Target, a gamma-glutamylcyclotransferase AIG2-like domain-containing protein from Pseudomonadota: MNYFAYGSNMSLARLKNRVPSAQRLGIFYLEAHDLRFHKASKDGSAKCDAFYTGDDCRIYGCLFDIAEEEKALLDQYEGLGIGYAEKQVQLLNDKQESIPAFTYCALLVNELLLPYDWYLQHVLVGAKEAQLPESYICRLESINTWEDPLAERAQKERAIHRQPS

Starting nanobody (VHH): EVQLVESGGGVVQPGGSLRLSCAASGFTLSSADMYWYRQAAGIERELIARIRPDGSKNYVDSVKGRFTISRDNSENTMYLQMNSLRAEDTGLYYCAKGSRSRFYITVDIWGQGTLVTVSS

Modelled complex:
Amino acid sequence: MNYFAYGSNMSLARLKNRVPSAQRLGIFYLEAHDLRFHKASKDGSAKCDAFYTGDDCRIYGCLFDIAEEEKALLDQYEGLGIGYAEKQVQLLNDKQESIPAFTYCALLVNELLLPYDWYLQHVLVGAKEAQLPESYICRLESINTWEDPLAERAQKERAIHRQPS
Amino acid sequence: EVQLVESGGGVVQPGGSLRLSCAASGFTLSSADMYWYRQAAGIERELIARIRPDGSKNYVDSVKGRFTISRDNSENTMYLQMNSLRAEDTGLYYCAKGSRSRFYITVDIWGQGTLVTVSS
């Protein structure tokens, strides 16, 4: 089934830890939505949301194919019905090809939170890995962050993406 | 009536210091999440610091190590100590009180703002 990831799940390595069947199908965008870092998380920070605006905004992300039997596991990790809700969307690519997918949108919003630096790193790694548009990546790089007060968590999360050069 | 009133803004040289105050009335400041925002000309207001009822504090990377948020509960006043000021710190500084909604939290109350200008 088709899953649109626009946040930290754009990292294939990170997504496969939760949903082993995941395969990246390509870059797509969602019209009439703006990327917001305002979904409230249990860790005290903000996570990504696909915020509906109805205007010319768009969110870039990755389309993934996932096994249908793993959908419930992904829903559990996303806290479906608590922090996130499921949304059926129509995605477009550079060739104007349209494809239906599901994604997650925030139920719990706190506009007065910031993402932790390691969370933004997950989003950036995924965005660069997928080769999202350079101007979009520059926008992501400009997002303000807070330092995670739990240094061990921050170190663990940053280590996910460390690789020998 | 619930109000936030900022003071302490002014003109300062690069490397200088200022202390901003935010006097609260109509509620107990220590019972709410309290924030400092700033706004440079032509830019949206940006969150720079938070202090929680339990005294825990958060800062954006651009001010961490230079700015300190604090409060005096007996005076019902929040402060922002700004050290090692830079030209990019120039802007209008606001204090803000967070709402207590479960599902959608935003700013409940804004102050009027106090201007900080960092120039030689």

The site is mostly two stretches of the target, Leu107 to Leu114 and Asn144 to Glu147. The binder's CDR3 runs along the first, a short strand leading into a loop, while CDR2 and framework residues gather around the second, a loop carrying Trp146. Numbering is sequential along each chain, not an antibody scheme. The structures are models, and whether a change helps, hurts or leaves binding alone is calculated rather than measured.

The first candidate combines S56A in CDR2 with I105V in CDR3 and is predicted to bind better. Position 56 makes no lasting target contact either way. Val105 keeps the isoleucine's backbone hydrogen bonds to target Val109 and Glu111 and still rests against Asn110 and Leu112. A smaller β-branched residue may suit this strand-like pairing, but the contacts don't reveal which replacement helps. Both carry forward into the parent, the best design so far, on which each new candidate is built.

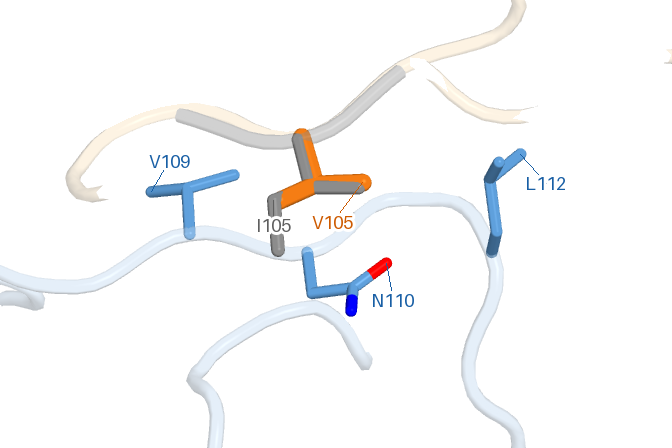
I105V beside target Val109, Asn110 and Leu112, with the old side chain gray, the new one orange and the target residues blue. Only one of the repeated predictions is pictured each time, with dashes for its possible hydrogen bonds; the description keeps to bonds found in a majority of the models.

S31E, in CDR1, leaves the modelled interaction about the same. Neither serine nor glutamate engages the target steadily, so the added charge presumably has little to act on. The parent keeps Ser31.

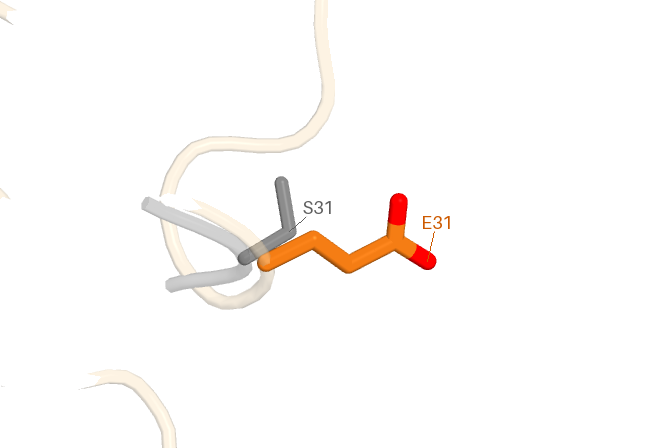
S31E, with no target residue close enough to draw.

Y35L with R102M is strongly disfavored by the calculation. In the parent, Tyr35 of CDR1 lies against target Leu112, while Arg102 of CDR3 only grazes target Leu108. The candidate has no reliably predicted binding geometry. Losing the broad aromatic face over Leu112 is a plausible cause, though the two replacements can't be separated.

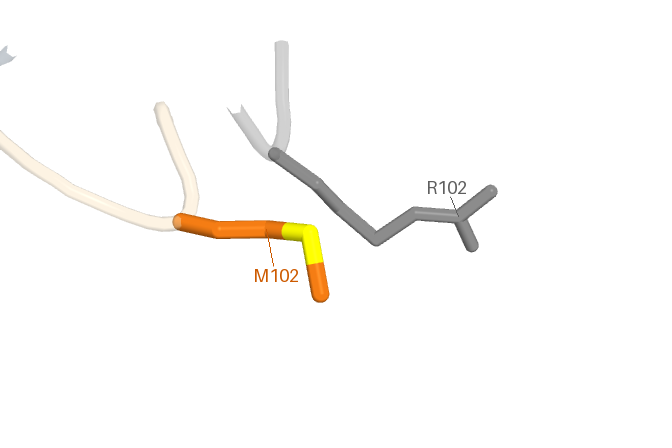
R102M, overlaid on the parent's pose, with no target residue near enough to show.

Y104L alone makes the modelled interaction much weaker. Tyr104 does two jobs in CDR3: it lies across target Val109 and Glu111, and it hydrogen bonds to Glu111. Leucine is hydrophobic but has neither the flat ring nor the hydroxyl, which probably explains why the model can no longer place the binder with confidence.

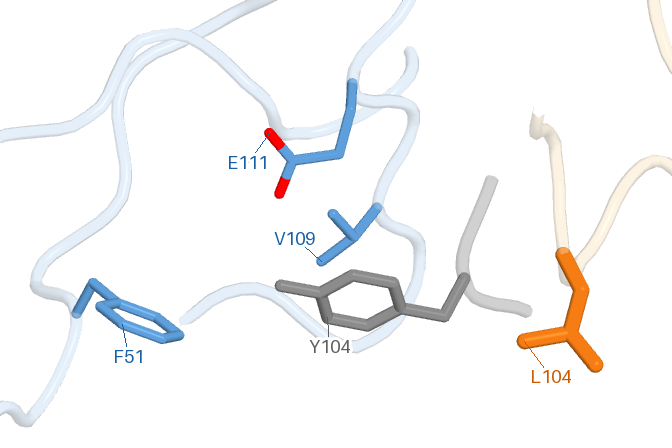
Y104L with target Phe51, Val109 and Glu111.

With T106F, the nanobody is predicted to bind far worse. Thr106 supplies another CDR3 hydrogen bond to target Glu111. Phenylalanine would put a bulky nonpolar ring beside that carboxylate, so both size and lost polarity may count against it. No convincing complex emerges.

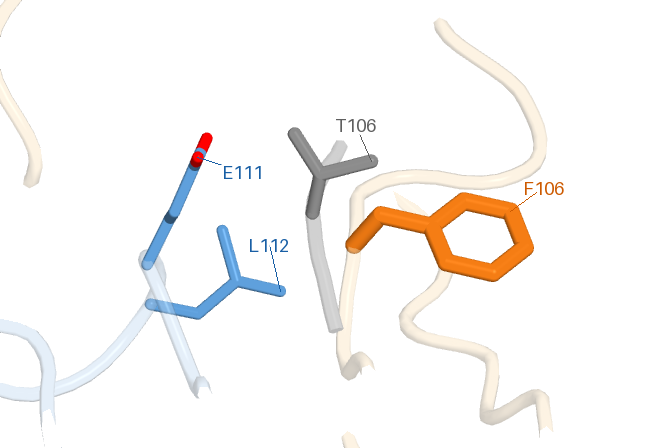
T106F with target Glu111 and Leu112.

The calculation also heavily disfavors Y104I plus T106S. Both parent residues hydrogen bond to target Glu111, and the candidate's placement is too uncertain to read new contacts. Serine keeps a hydroxyl, whereas isoleucine has the same shortcomings as leucine at 104. Losing Tyr104 could therefore be enough, leaving the effect of Ser106 unknown.

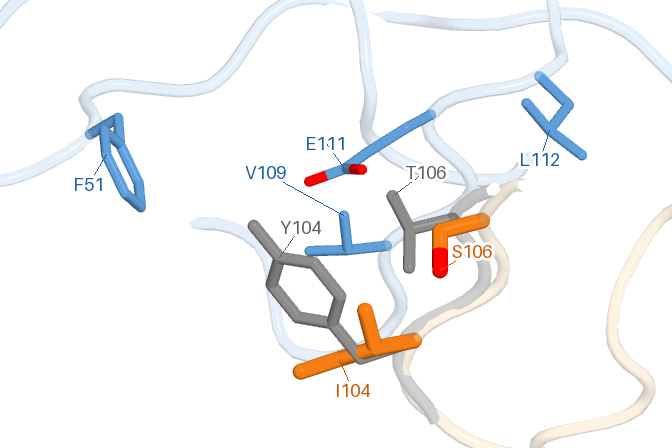
Y104I and T106S with target Phe51, Val109, Glu111 and Leu112.

R52L, in CDR2, is favored by the calculation. Neither arginine nor leucine holds a steady contact with the target, so the contacts don't explain the gain. Removing a long, charged side chain near the binder's Arg50 might help the loop indirectly, but that is a guess. Leu52 joins Ala56 and Val105 in the parent.

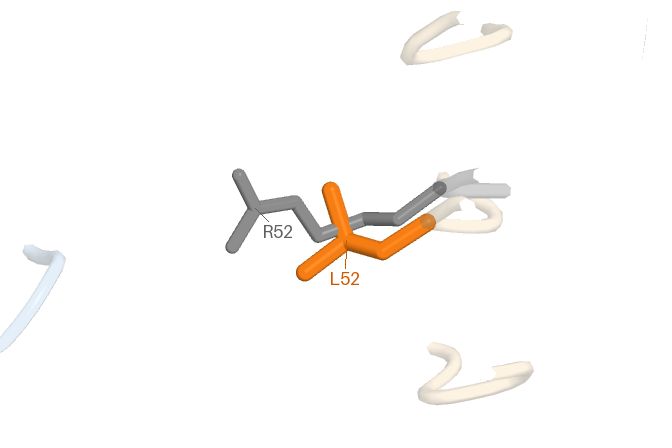
R52L, with no target residue within drawing range.

Pairing Y35W with R102N gives much weaker predicted binding and no dependable docking arrangement. Tryptophan keeps position 35 aromatic, but its larger ring system may not fit where tyrosine meets target Leu112. Asparagine also replaces the arginine that brushes target Leu108, so the loss can't be assigned to position 35 alone.

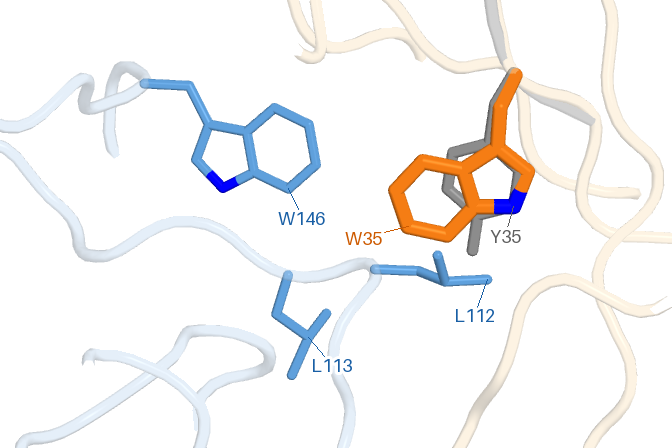
Y35W, overlaid on the parent's pose, with target Leu112, Leu113 and Trp146.

F103G weakens the modelled interaction sharply. Phe103 in CDR3 leans on target Leu108 and makes a backbone hydrogen bond to Val109. Gly103 keeps neither contact and only skims target Lys42. Glycine could form the same backbone bond in principle, which suggests that a side chain here helps hold the main chain in register.

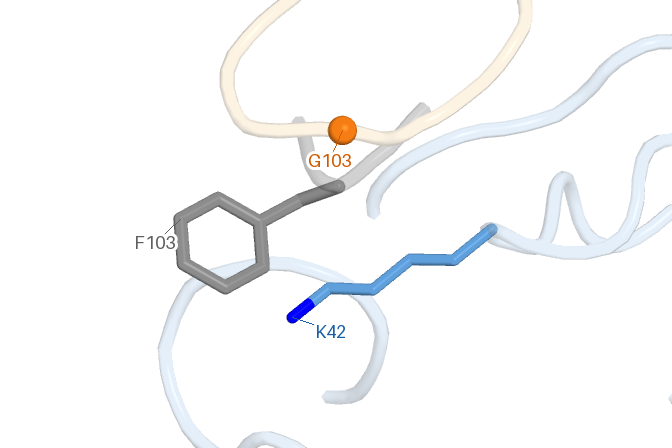
F103G near target Lys42, with the parent overlaid on the candidate's pose.

The candidate carrying R50I and R102K is predicted to bind much worse, and it sits differently on the target. Arg50 of CDR2 originally lies against target Trp146, whereas Ile50 meets Leu112. The glancing contact at binder position 102 moves from target Leu108 to Lys42. Arginine's flat, charged end suits a tryptophan ring, so R50I is a likelier cause than the conservative R102K, though neither is tested alone.

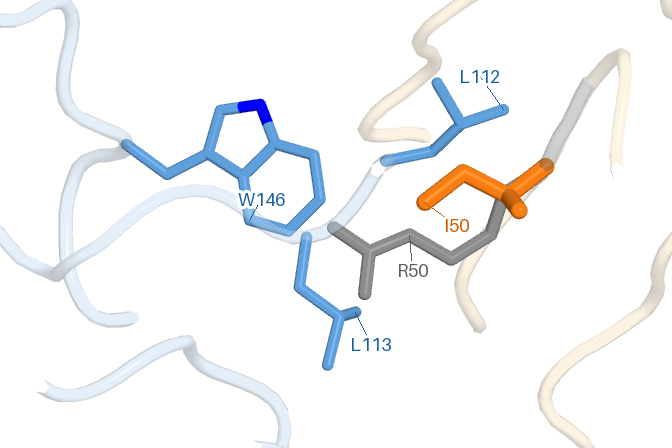
R50I with target Leu112, Leu113 and Trp146, the parent overlaid on the candidate's pose.

Y35F together with T106V is strongly disfavored in the calculation. Both replacements roughly preserve shape while giving up a hydroxyl, yet the model finds no trustworthy binding mode. Valine's side chain can't reproduce the Thr106 hydrogen bond to target Glu111, an explanation that also fits T106F. A cost from altering the ring that covers target Leu112 remains possible.

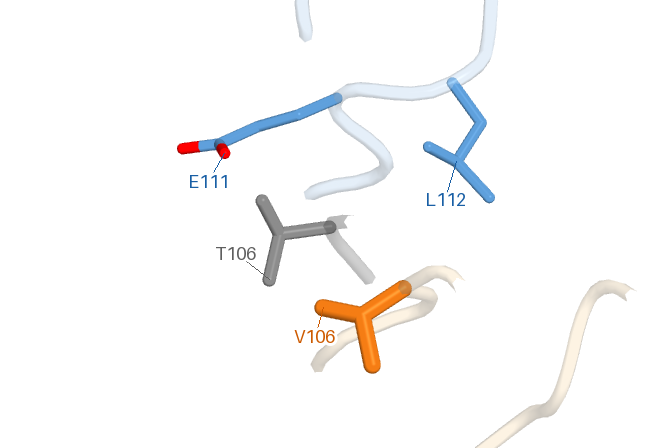
T106V with target Glu111 and Leu112.

F103H is predicted to bind about as well as the parent. Histidine retains both the contact with target Leu108 and the backbone hydrogen bond to Val109. Set beside the glycine result, this suggests that a flat ring serves here even when it is more polar. With no clear gain, Phe103 stays.

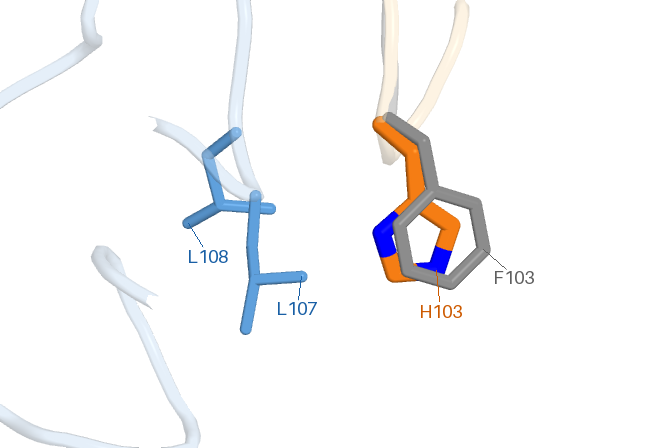
F103H with target Leu107 and Leu108.

The modelled interaction gets far weaker with R50F. Phenylalanine might seem a natural partner for target Trp146, the residue Arg50 rests on, but the candidate settles into no well-defined complex. Along with the candidate containing Ile50, this suggests that arginine's charge or reach matters, perhaps through a cation–π interaction, and that hydrophobicity is no substitute.

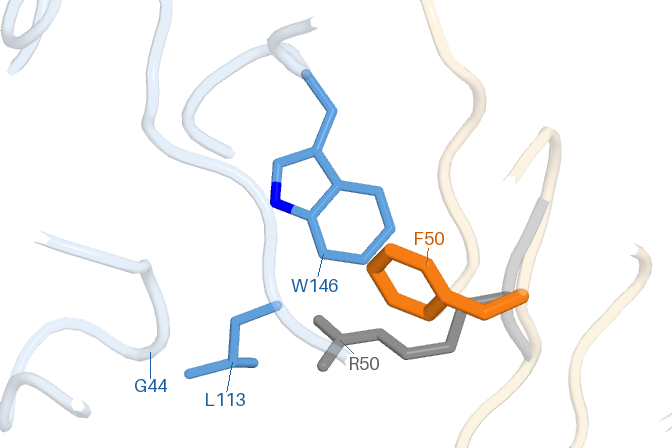
R50F, overlaid on the parent's pose, with target Gly44, Leu113 and Trp146.

Combining K57I with V105I, which restores the starting residue at 105, gives much worse predicted binding. Position 57 in CDR2 has no persistent target contact before or after, and Ile105 keeps the valine's contacts with target Val109 through Leu112. What disappears is a contact elsewhere, between framework Val60 and target Asn144. K57I may shift the segment leading to Val60, but the reversal at 105 could also contribute.

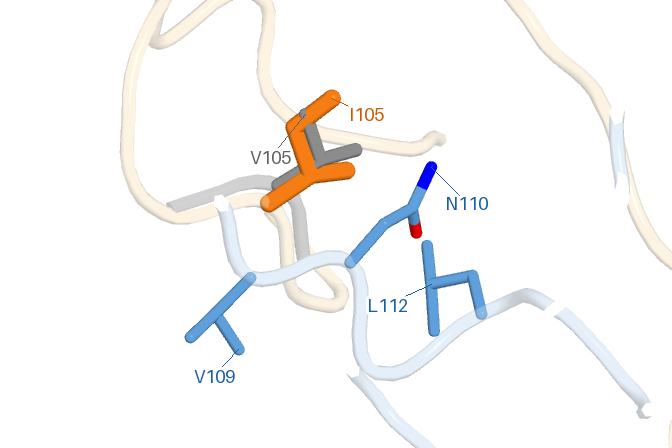
V105I with target Val109, Asn110 and Leu112.

N58F plus Y104R is disfavored by a wide margin in the calculation. This changes both halves of the interface, since Asn58 in CDR2 sits against target Trp146 and Tyr104 against target Val109 and Glu111. Arginine could in principle pair with that glutamate, but no credible bound arrangement appears. The result agrees with the other losses of Tyr104 and says little about Phe58 itself.

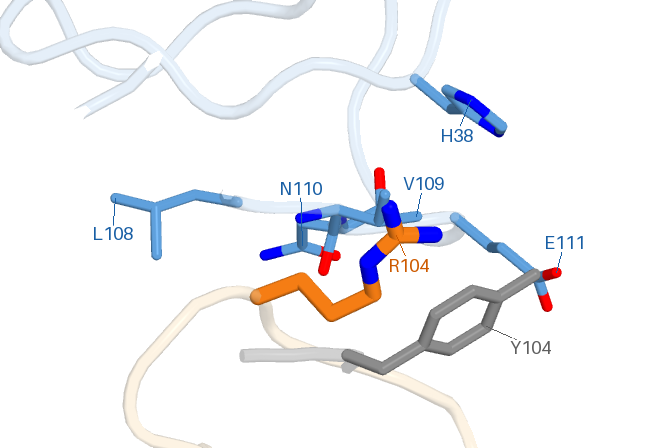
Y104R, overlaid on the parent's pose, with target His38 and Leu108 through Glu111.

With Y59I in CDR2, the modelled interaction gets stronger. Tyr59 only brushes target Thr145 and Trp146, and Ile59 only brushes Trp146. The new contacts appear in the framework, where Leu47 now also meets target Leu112 and Leu113, and Val60 reaches target Leu114. The smaller, β-branched residue may let this face settle closer against the target's leucines. Ile59 becomes part of the parent.

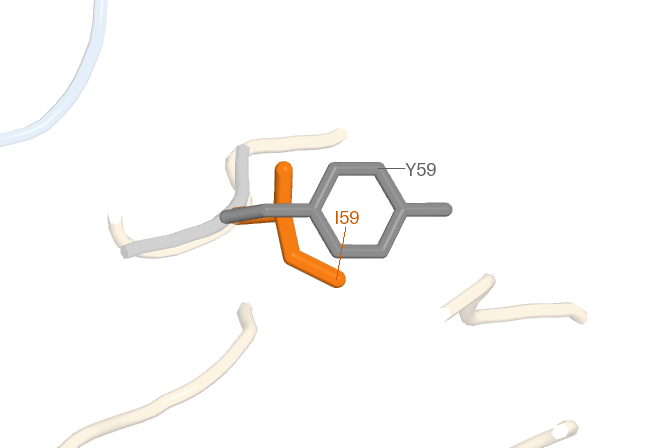
Y59I, with no target residue close enough to appear.

A32Y, in CDR1, is predicted to bind far worse. Ala32 has no steady target contact and the candidate can't be positioned reliably, so the contacts offer no explanation. One possibility is that a large ring crowds the binder's own loops.

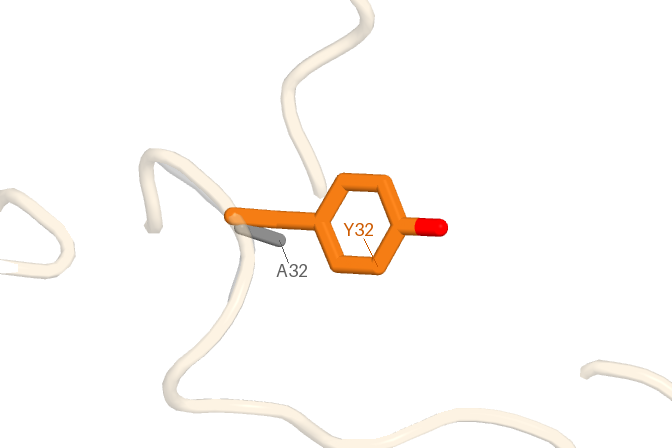
A32Y, overlaid on the parent's pose, with no target residue near enough to draw.

The calculation strongly disfavors R50F combined with V105H. The binder adopts another pose, with Phe50 against target Cys138, Arg139 and Ser142 instead of Trp146. His105 has no stable contact, so the valine's backbone bonds to target Val109 and Glu111 are gone. R50F is already very costly alone, which leaves histidine's share uncertain.

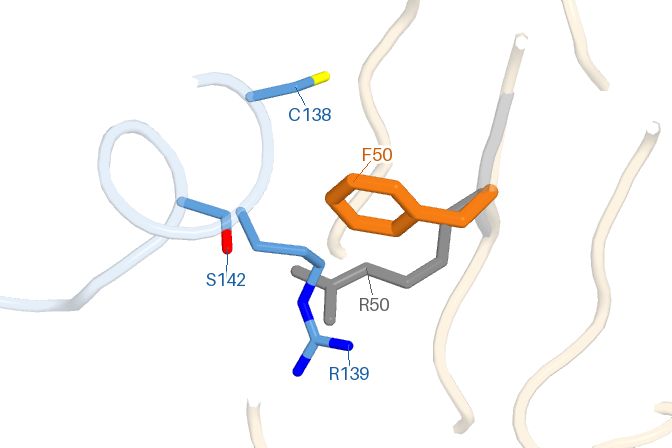
R50F with target Cys138, Arg139 and Ser142, the parent overlaid on the candidate's pose.

The best design overall carries R52L, S56A, Y59I and I105V. It is predicted to bind far better than the starting nanobody, and its interface is modelled with confidence.

Final sequence: EVQLVESGGGVVQPGGSLRLSCAASGFTLSSADMYWYRQAAGIERELIARILPDGAKNIVDSVKGRFTISRDNSENTMYLQMNSLRAEDTGLYYCAKGSRSRFYVTVDIWGQGTLVTVSS

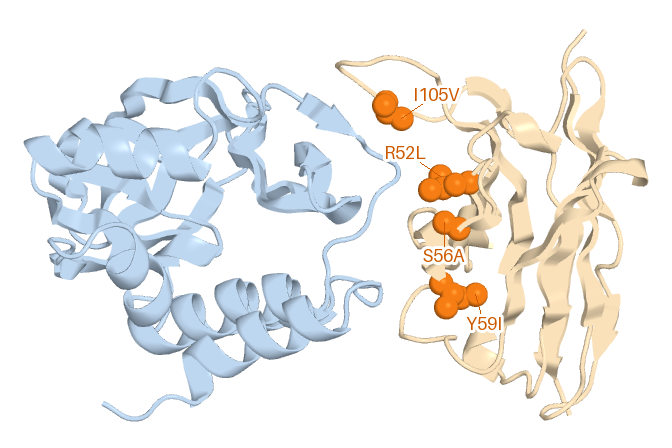
The whole final complex, with the target pale blue, the binder pale orange and the side chains that differ from the start as orange spheres.

Against this target, the predictions favor a CDR3 that pairs its backbone with target Val109 and Glu111 through binder positions 103 and 105. They favor a ring at 103, either phenylalanine or histidine, against target Leu108, and a compact β-branched residue at 105, valine in the best design. Tyr104 and Thr106 are worth keeping as hydrogen-bond partners for target Glu111. Binder Tyr35, Val105 and Val107 cover target Leu112, although the case for keeping Tyr35 rests on paired replacements.

On the other half of the site, the preferred models keep Arg50 and Asn58 against target Trp146, with framework Leu47 and Val60 supplying hydrophobic surface for the Leu112 to Leu114 stretch. Polar framework residues complete the interface: Glu46 and Asp61 hydrogen bond to target Asn144 and Thr145 respectively, and Lys64 forms a salt bridge with target Glu147. Asp61 also lies near the like-charged target Asp117, a possible liability that no candidate tests.

The predictions argue against glycine at 103, giving up the tyrosine at 104, nonpolar residues at 50 or 106, and a bulky ring at 32. The computed gains come from candidates that preserve the central contacts and introduce small or aliphatic side chains, mostly at CDR2 positions that touch the target little or not at all.